Designing a minibinder against troponin C

The target is chicken (Gallus gallus) troponin C: ASMTDQQAEARAFLSEEMIAEFKAAFDMFDADGGGDISTKELGTVMRMLGQNPTKCELDAIICEVDEDGSGTIDFEEFLVMMVRQMKEDA

The starting binder is: PEEEEEEEFEREMARGNREGRRLARRLFRRLARGPDDDDVLREIVREMRREVTSVPMAFFALFFFLARIARHLGASVARRFLAELEEAANQ

The two are predicted to dock like this:
Amino acid sequence: ASMTDQQAEARAFLSEEMIAEFKAAFDMFDADGGGDISTKELGTVMRMLGQNPTKCELDAIICEVDEDGSGTIDFEEFLVMMVRQMKEDA
Amino acid sequence: PEEEEEEEFEREMARGNREGRRLARRLFRRLARGPDDDDVLREIVREMRREVTSVPMAFFALFFFLARIARHLGASVARRFLAELEEAANQ
Repeated sequence: ASMTDQQAEARAFLSEEMIAEFKAAFDMFDADGGGDISTKELGTVMRMLGQNPTKCELDAIICEVDEDGSGTIDFEEFLVMMVRQMKEDA
Repeated sequence: PEEEEEEEFEREMARGNREGRRLARRLFRRLARGPDDDDVLREIVREMRREVTSVPMAFFALFFFLARIARHLGASVARRFLAELEEAANQ
């Protein structure tokens, strides 16, 4: 499907080394090792940046990248988002 | 009215994306010149906390910054940045 195609494209855009580095960054947010970034984990980091997000704001951010509606961001979705941002940075 | 607020949030997301990426790029260039310097890290943390003005901006600035650190400088530098960020938040 389209998400699977985007995930494959994202991995093809990146070297294995870059994928490993992105995994390391992703794991810094995945404090409990569950494989997903939750609204709670995102909120904690946003508060460290001096923001006071509402749950609605956190949900909206996750919804932007969460195509299956799980309420979390897995690593494959994270890669698609990061590649999208890298390509749009022209 | 709910639809209007969702449209406003999407505009906030787009602005946050652009401004966050610009901030992240600027701060990354400074860190890349001295990635082992703790004073630089603390200055960058302070500036990021000062410059982000919205939740979307904070999100894109942080993730793009961490991705560039991970890509070019390594995970240990990214961990040090997050440690300094946590320290600043606990002041």

Every structure and binding outcome here comes from a model's prediction, not from measurement.

1. Problem: Suppose the starting binder carries R21Q/R25T/L85Y. Is it predicted to bind more poorly? Solution: Yes, more poorly. Binder R21 and R25 form salt bridges with target D89, which neutral glutamine and threonine cannot maintain. Y85 lies against target M48 and L49, as leucine does. Either the lost charges or the bulkier ring could be responsible.

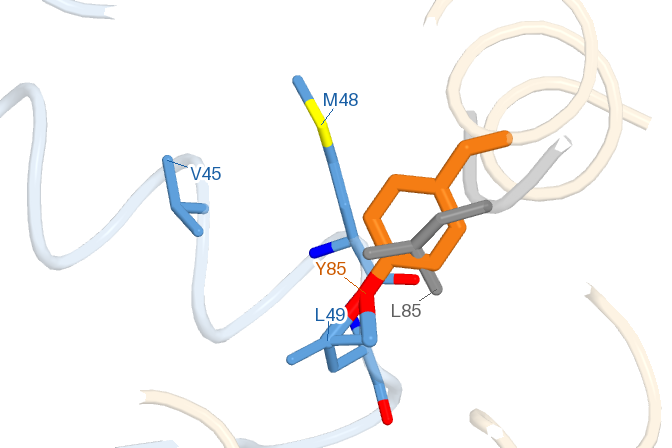
L85Y beside target V45, M48 and L49, with the old side chain gray, the new one orange and target residues blue. Throughout, dashed lines are the polar contacts of just the one model drawn; only those that persist from model to model count as bonds in the text.

2. Problem: True or false: compared with the starting design, L62Q/L66E/L85F changes predicted binding very little. Solution: False; it deteriorates. Binder position 62 still meets target F29, V45 and L49, position 66 meets F29, and position 85 meets M48 and L49. The partners are unchanged, but an amide and an acid now face oily surfaces, where shedding their water is probably costly.

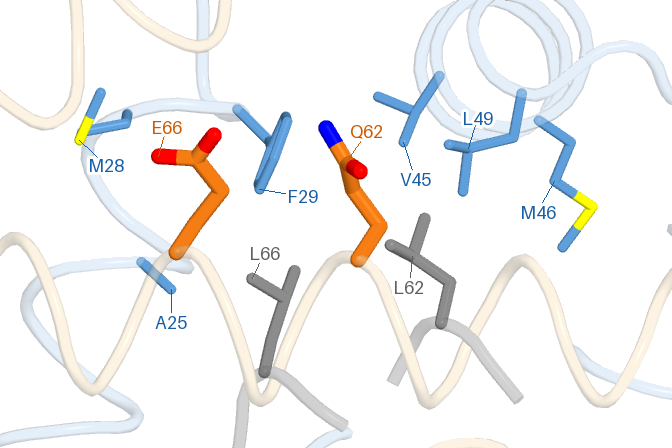
L62Q/L66E near target F29, V45 and L49.

3. Problem: What is the net effect of S54V/A58V/F63E on predicted binding? Solution: A large loss, with no reliable placement of the binder. The original F63 sits among target F29, I37 and F78, a hydrophobic pocket ill suited to glutamate. A58V may also crowd target L49 and Q51, while binder S54 only grazes Q51 to begin with.

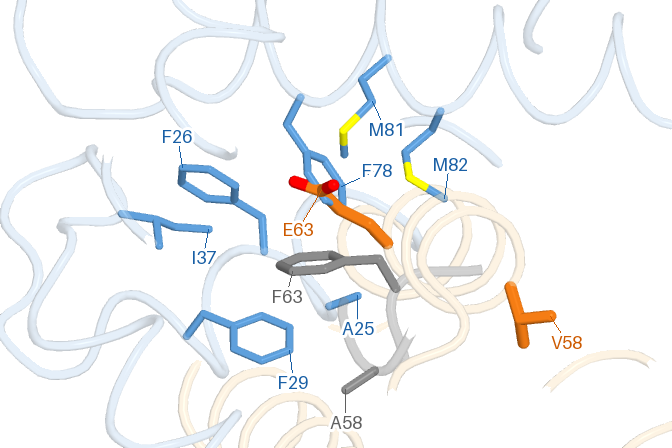
F63E/A58V overlaid on the earlier pose, with target F29, I37 and F78.

4. Problem: Suppose F60N/A67S/A89K is present. Would the modelled binding weaken? Solution: No, it stays about the same. Binder N60 replaces a ring contact with a hydrogen bond to target Q85. S67 keeps target F22 and hydrogen-bonds to the backbone of E21, while K89 still reaches target M48. Polar groups seem acceptable where they find partners.

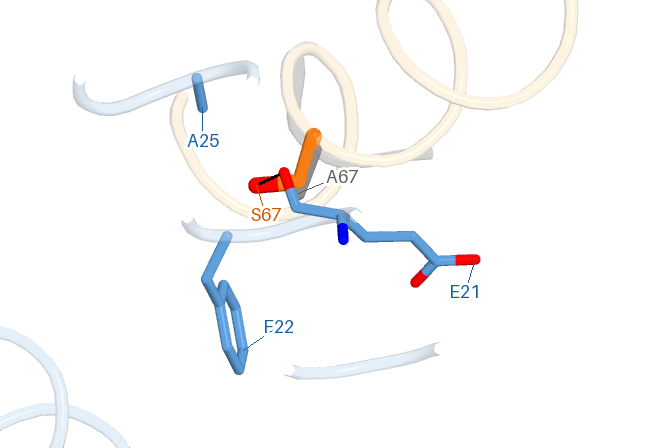
A67S beside target E21, F22 and A25, with the old binder overlaid on the new pose.

5. Problem: True or false: F60Q/A67P/L85F makes little difference to predicted binding. Solution: False; it worsens. Binder Q60 nearly loses target Q85. P67 adds target A25 to its F22 contact, but proline may strain the third helix. F85 keeps target M48 and L49, though every variant so far with a ring there has fared worse.

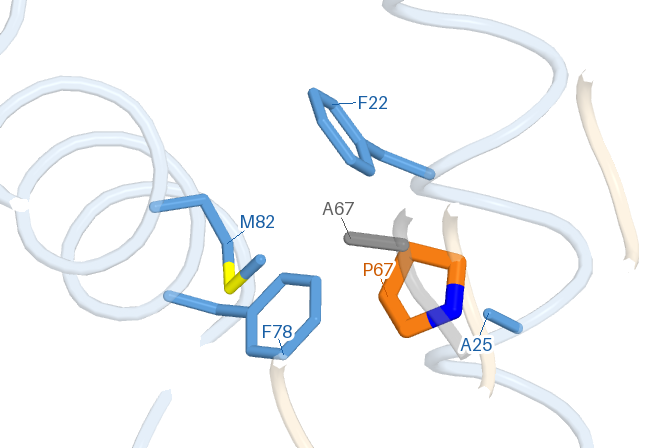
A67P near target F22 and A25.

6. Problem: What is the expected net effect of V55Q/F64L/R79A on binding? Solution: A loss. Binder Q55 keeps target M46 and P53 and adds a hydrogen bond to E57, and L64 settles against target F22 and M82. However, shortening binder R79 nearly removes its contact with target M28, which may outweigh those additions.

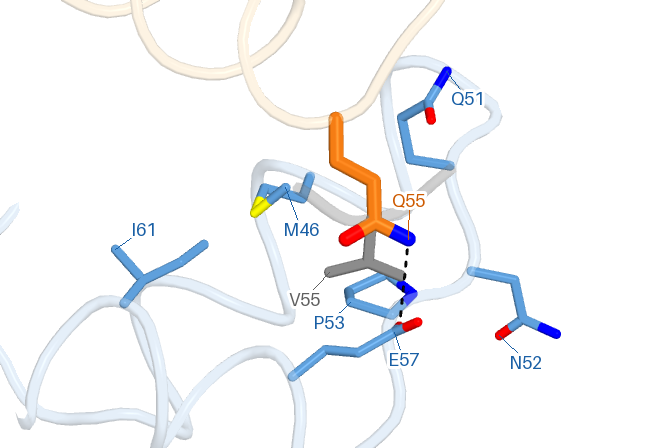
V55Q with target M46, P53 and E57.

7. Problem: Suppose the binder gains A78D/R79Q/L85M. Should we expect poorer binding? Solution: No, about as good as before. Binder D78 gives up target M28, but Q79 stays against it. M85 covers target M48 and L49, suggesting that a flexible hydrophobic chain can stand in for leucine.

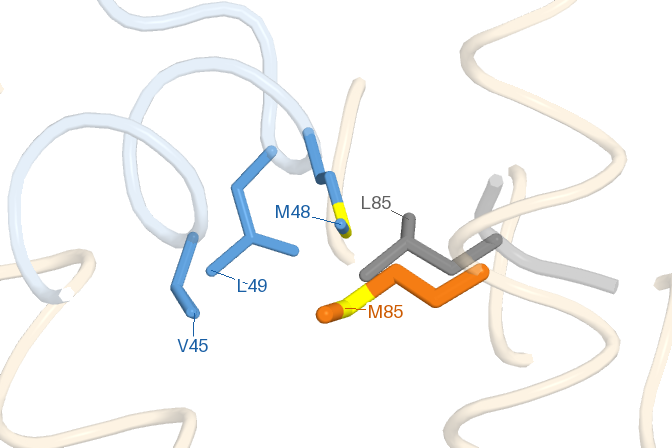
L85M against target V45, M48 and L49.

8. Problem: True or false: R21Q/F60I/L82F leaves computed binding nearly unchanged. Solution: True. Binder Q21 loses the salt bridge to target D89, and I60 leaves target Q85. Meanwhile F82 extends from target M28 to V45 and M48. The wider hydrophobic contact may offset the losses, or those losses may matter little.

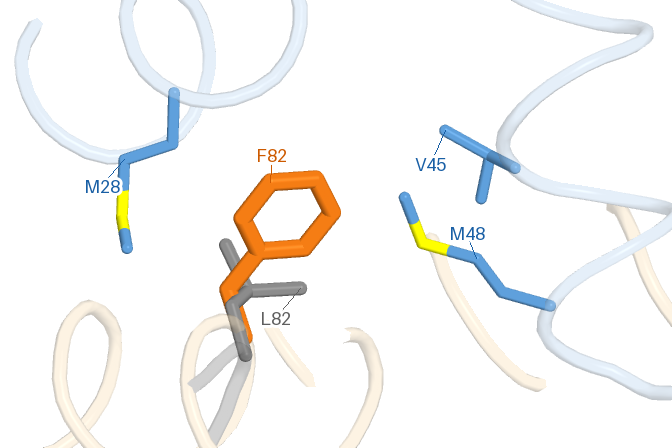
L82F with target M28, V45 and M48.

9. Problem: What does A58L/G74Y/A75Y do, on balance, to predicted binding? Solution: It causes a large loss, and no dependable complex emerges. Binder A58 tucks against target L49 and Q51, where leucine may not fit. The tyrosines also replace tiny residues at the turn into the fourth helix, near target E21, so crowding is plausible at either site.

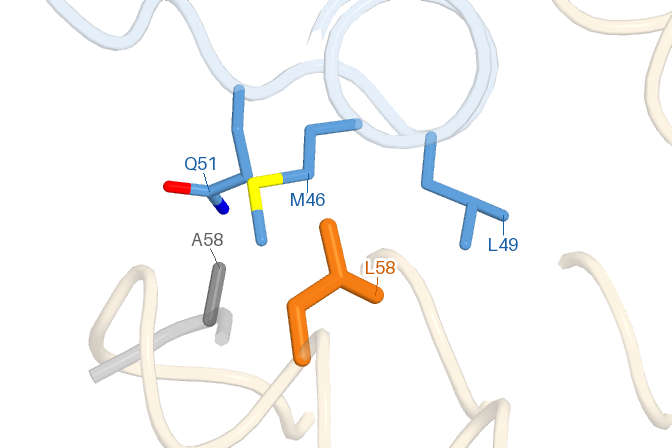
A58L near target M46, L49 and Q51.

10. Problem: Suppose A70I/R71P is introduced. Does predicted binding become poorer? Solution: No, it improves. Both original residues only brush the target. Now binder I70 rests on target E21, F22 and A25, and P71 on M18, F22 and M86. Together they appear to cover an underused, largely hydrophobic patch, and proline may be easier to accommodate near the helix end. This variant becomes the best design so far, and both mutations carry forward.

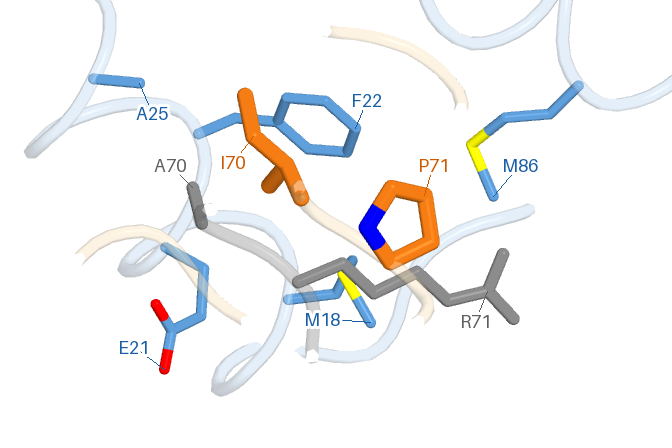
A70I/R71P with target M18, E21, F22, A25 and M86.

11. Problem: True or false: compared with the best design so far, F59H/R68Y/L85Q hardly alters predicted binding. Solution: False; it deteriorates sharply, leaving the binder's position uncertain. Binder F59 fills a pocket of target L42, M46, I61 and M81, and L85 covers M48 and L49. Polar replacements probably suit neither site. R68Y also removes the charge paired with target D89.

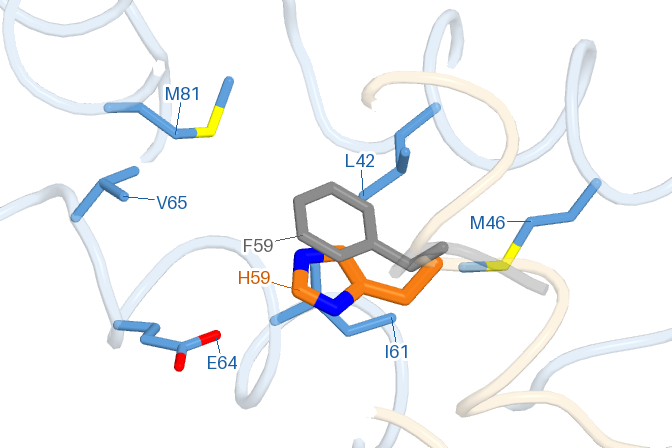
F59H among target L42, M46, I61 and M81.

12. Problem: What is the net predicted effect of R30Q/F64D on binding? Solution: A large loss, with no trustworthy pose. Before mutation, binder F64 leans on target Q85 and binder R30 has no lasting target contact. These modest contacts do not explain so large a drop.

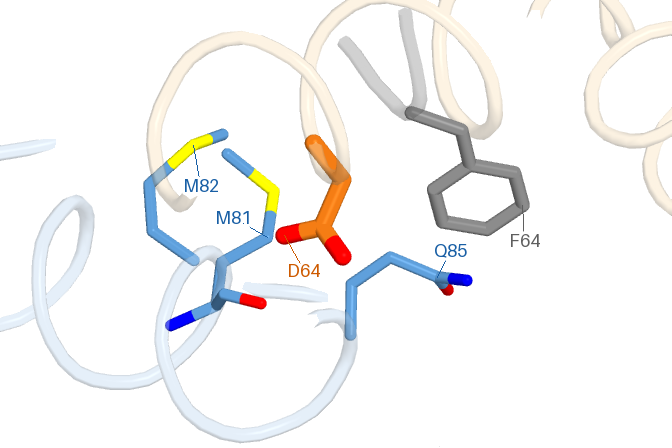
F64D overlaid on the earlier pose, with target M81, M82 and Q85.

13. Problem: Suppose the best design so far takes F9M/I70L. Is weaker binding expected? Solution: Yes, weaker. Binder M9 only skims target A60, where phenylalanine sits firmly. L70 keeps target E21, F22 and A25, but neighbouring binder residues lose Q85, M86 and D89 of the target. Isoleucine's shape may position this region better, although F9M could equally be the cause.

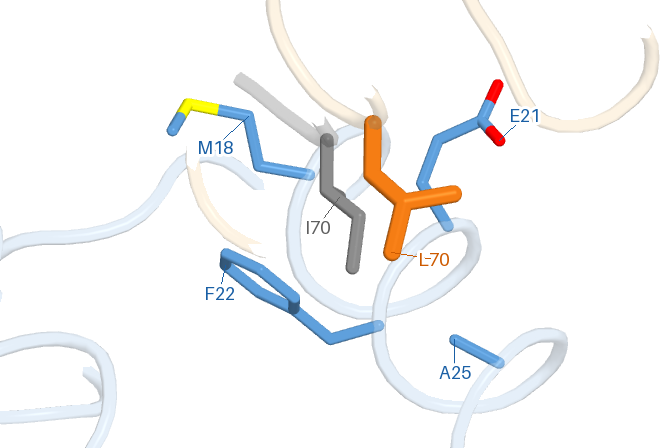
I70L beside target E21, F22 and A25.

14. Problem: True or false: T53S/L66H/A75E has little effect on modelled binding. Solution: False; it declines, and the binder shifts. Binder S53, like threonine, hardly reaches target Q51. H66 brings a polar ring against target A25 and F29. E75 meets target M28 but loses alanine's backbone hydrogen bond with target E21, perhaps because the two acids repel.

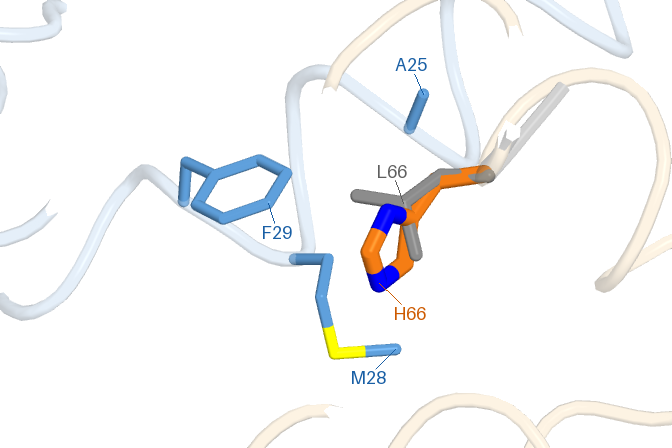
L66H near target A25, M28 and F29, with the old binder overlaid on the new pose.

15. Problem: What net change in predicted binding follows S54A/E86R? Solution: A large loss; the binder cannot be placed with any certainty. Originally, binder S54 grazes target Q51 and E86 lies against target M48, which offers little explanation. Serine may help start the third helix, or the charge reversal may upset the binder's own arginine-rich surface.

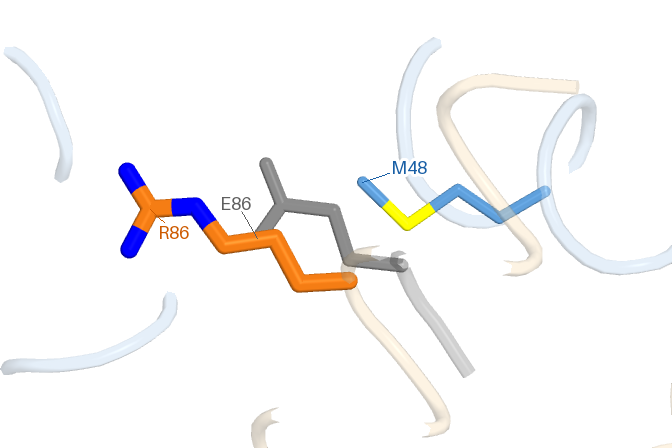
E86R overlaid on the earlier pose, beside target M48.

16. Problem: Suppose R21Y/F59M/F63G is present. Would this be a poorer binder in the prediction? Solution: Yes, far poorer, and the pose moves. Binder M59 retains target L42, M46, I61 and M81, while Y21 loses only faint contacts. G63, however, all but vacates the pocket formed by target F29, F78, M81 and M82. That cavity, together with glycine's tendency to loosen helices, is the likeliest cause.

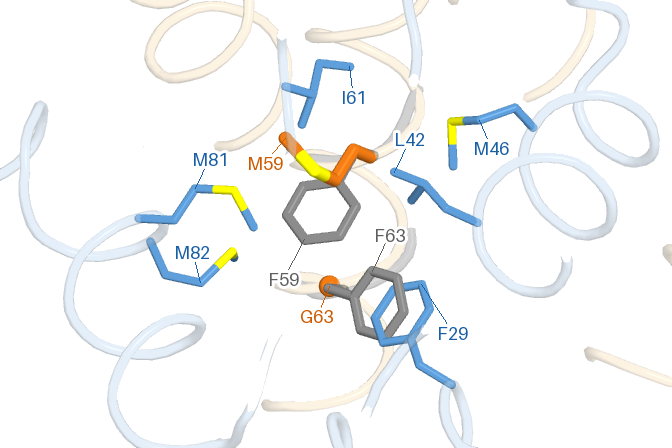
F59M/F63G with target F29, L42, M46, I61, M81 and M82, the old binder overlaid on the new pose.

17. Problem: True or false: F9Y/V55Y/A75H changes expected binding very little. Solution: True, although the binder moves. Binder Y9 hydrogen-bonds to the backbone of target A60. Y55 leaves target M46 but hydrogen-bonds to E57 and the backbone of N52. H75 loses target E21, and binder F59 slips off target I61, so gains and losses seem to cancel.

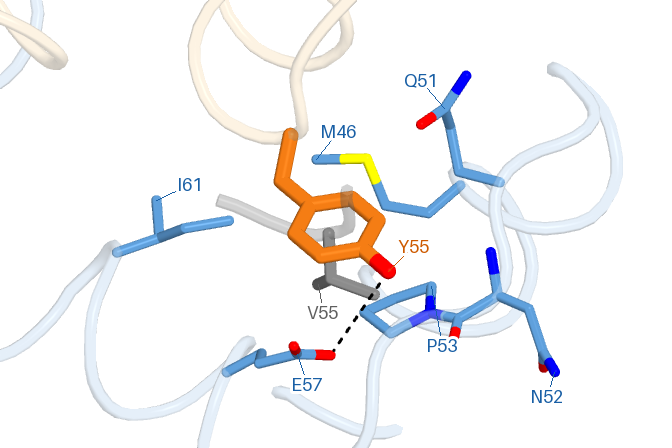
V55Y near target M46, N52, P53 and E57.

18. Problem: What is the net effect of N17K/D36A/F64D on predicted binding? Solution: A gain. Binder D64 keeps phenylalanine's contact with target Q85 and adds a hydrogen bond, a sensible match for an amide. K17 just reaches target E64, and A36 makes no steady target contact. Since F64D also appears in variant 12, its company evidently matters: R30Q may be harmful there, or N17K and D36A helpful here. All three mutations carry forward into the new best design so far.

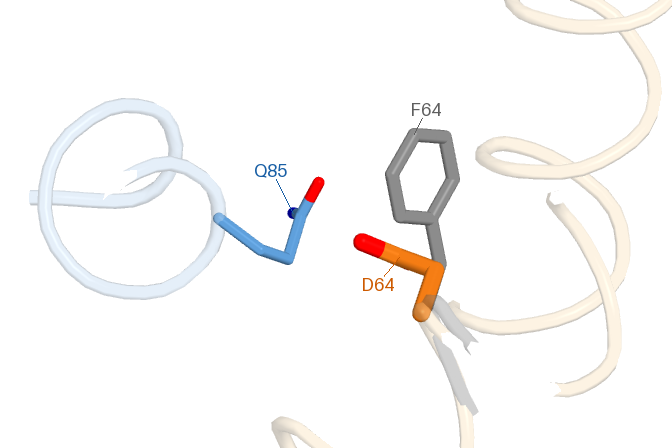
F64D beside target Q85.

19. Problem: Suppose F63M/R68Y is added. Does computed binding suffer? Solution: No, it is about the same, and the mutations are not kept. Binder M63 holds target F29, F78 and M82, though not M81. Y68 trades a salt bridge with target D89 for hydrogen bonds to Q85 and D89, while binder D64 loses its own bond to Q85. This tolerance of R68Y points toward F59H or L85Q as the trouble in variant 11.

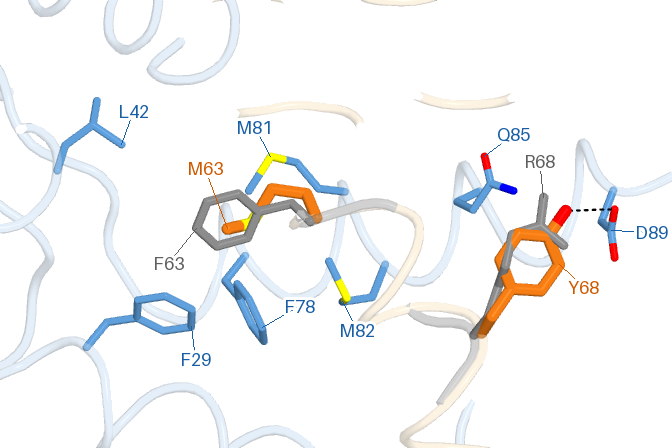
F63M/R68Y with target F29, F78, M82, Q85 and D89.

The best design overall is variant 18, which differs from the start by N17K/D36A/F64D/A70I/R71P and is predicted to bind far better: PEEEEEEEFEREMARGKREGRRLARRLFRRLARGPADDDVLREIVREMRREVTSVPMAFFALFDFLARIIPHLGASVARRFLAELEEAANQ

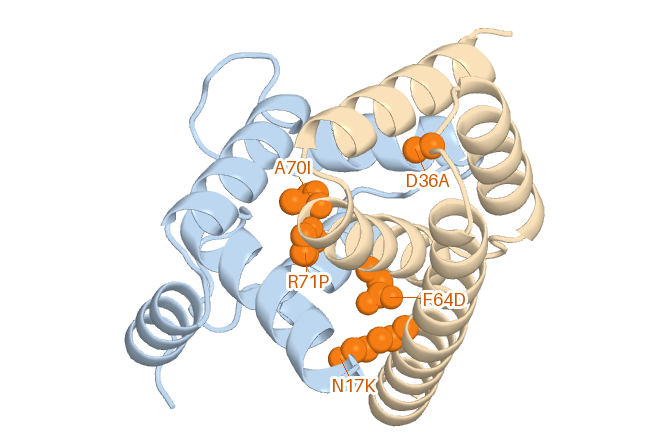
The final complex, with the target pale blue, the binder pale orange and side chains that differ from the start as orange spheres.

What does troponin C want from a binder? The predictions favor a hydrophobic third helix laid into its methionine-rich cleft. Binder F59 fills the pocket around target L42, M46, I61 and M81, and F63 the one around F29, F78 and M82, where methionine also appears acceptable. Binder L62 and L66 cover target V45, L49 and F29, and the I70/P71 pair extends the contact to target M18, F22 and M86. On the fourth helix, the predictions favor a hydrophobic residue at 82 against target M28, and leucine or methionine at 85 against M48 and L49.

Polar groups fit best at the rim, as with binder D64 at target Q85 and R68 at D89. The predictions argue against polar residues at binder positions 59, 62, 63 and 66, glycine at 63, anything larger than alanine at 58, and rings at 85. They also suggest caution in replacing binder R30, S54 or E86. Because every variant combines mutations, each of these single-position preferences remains an inference.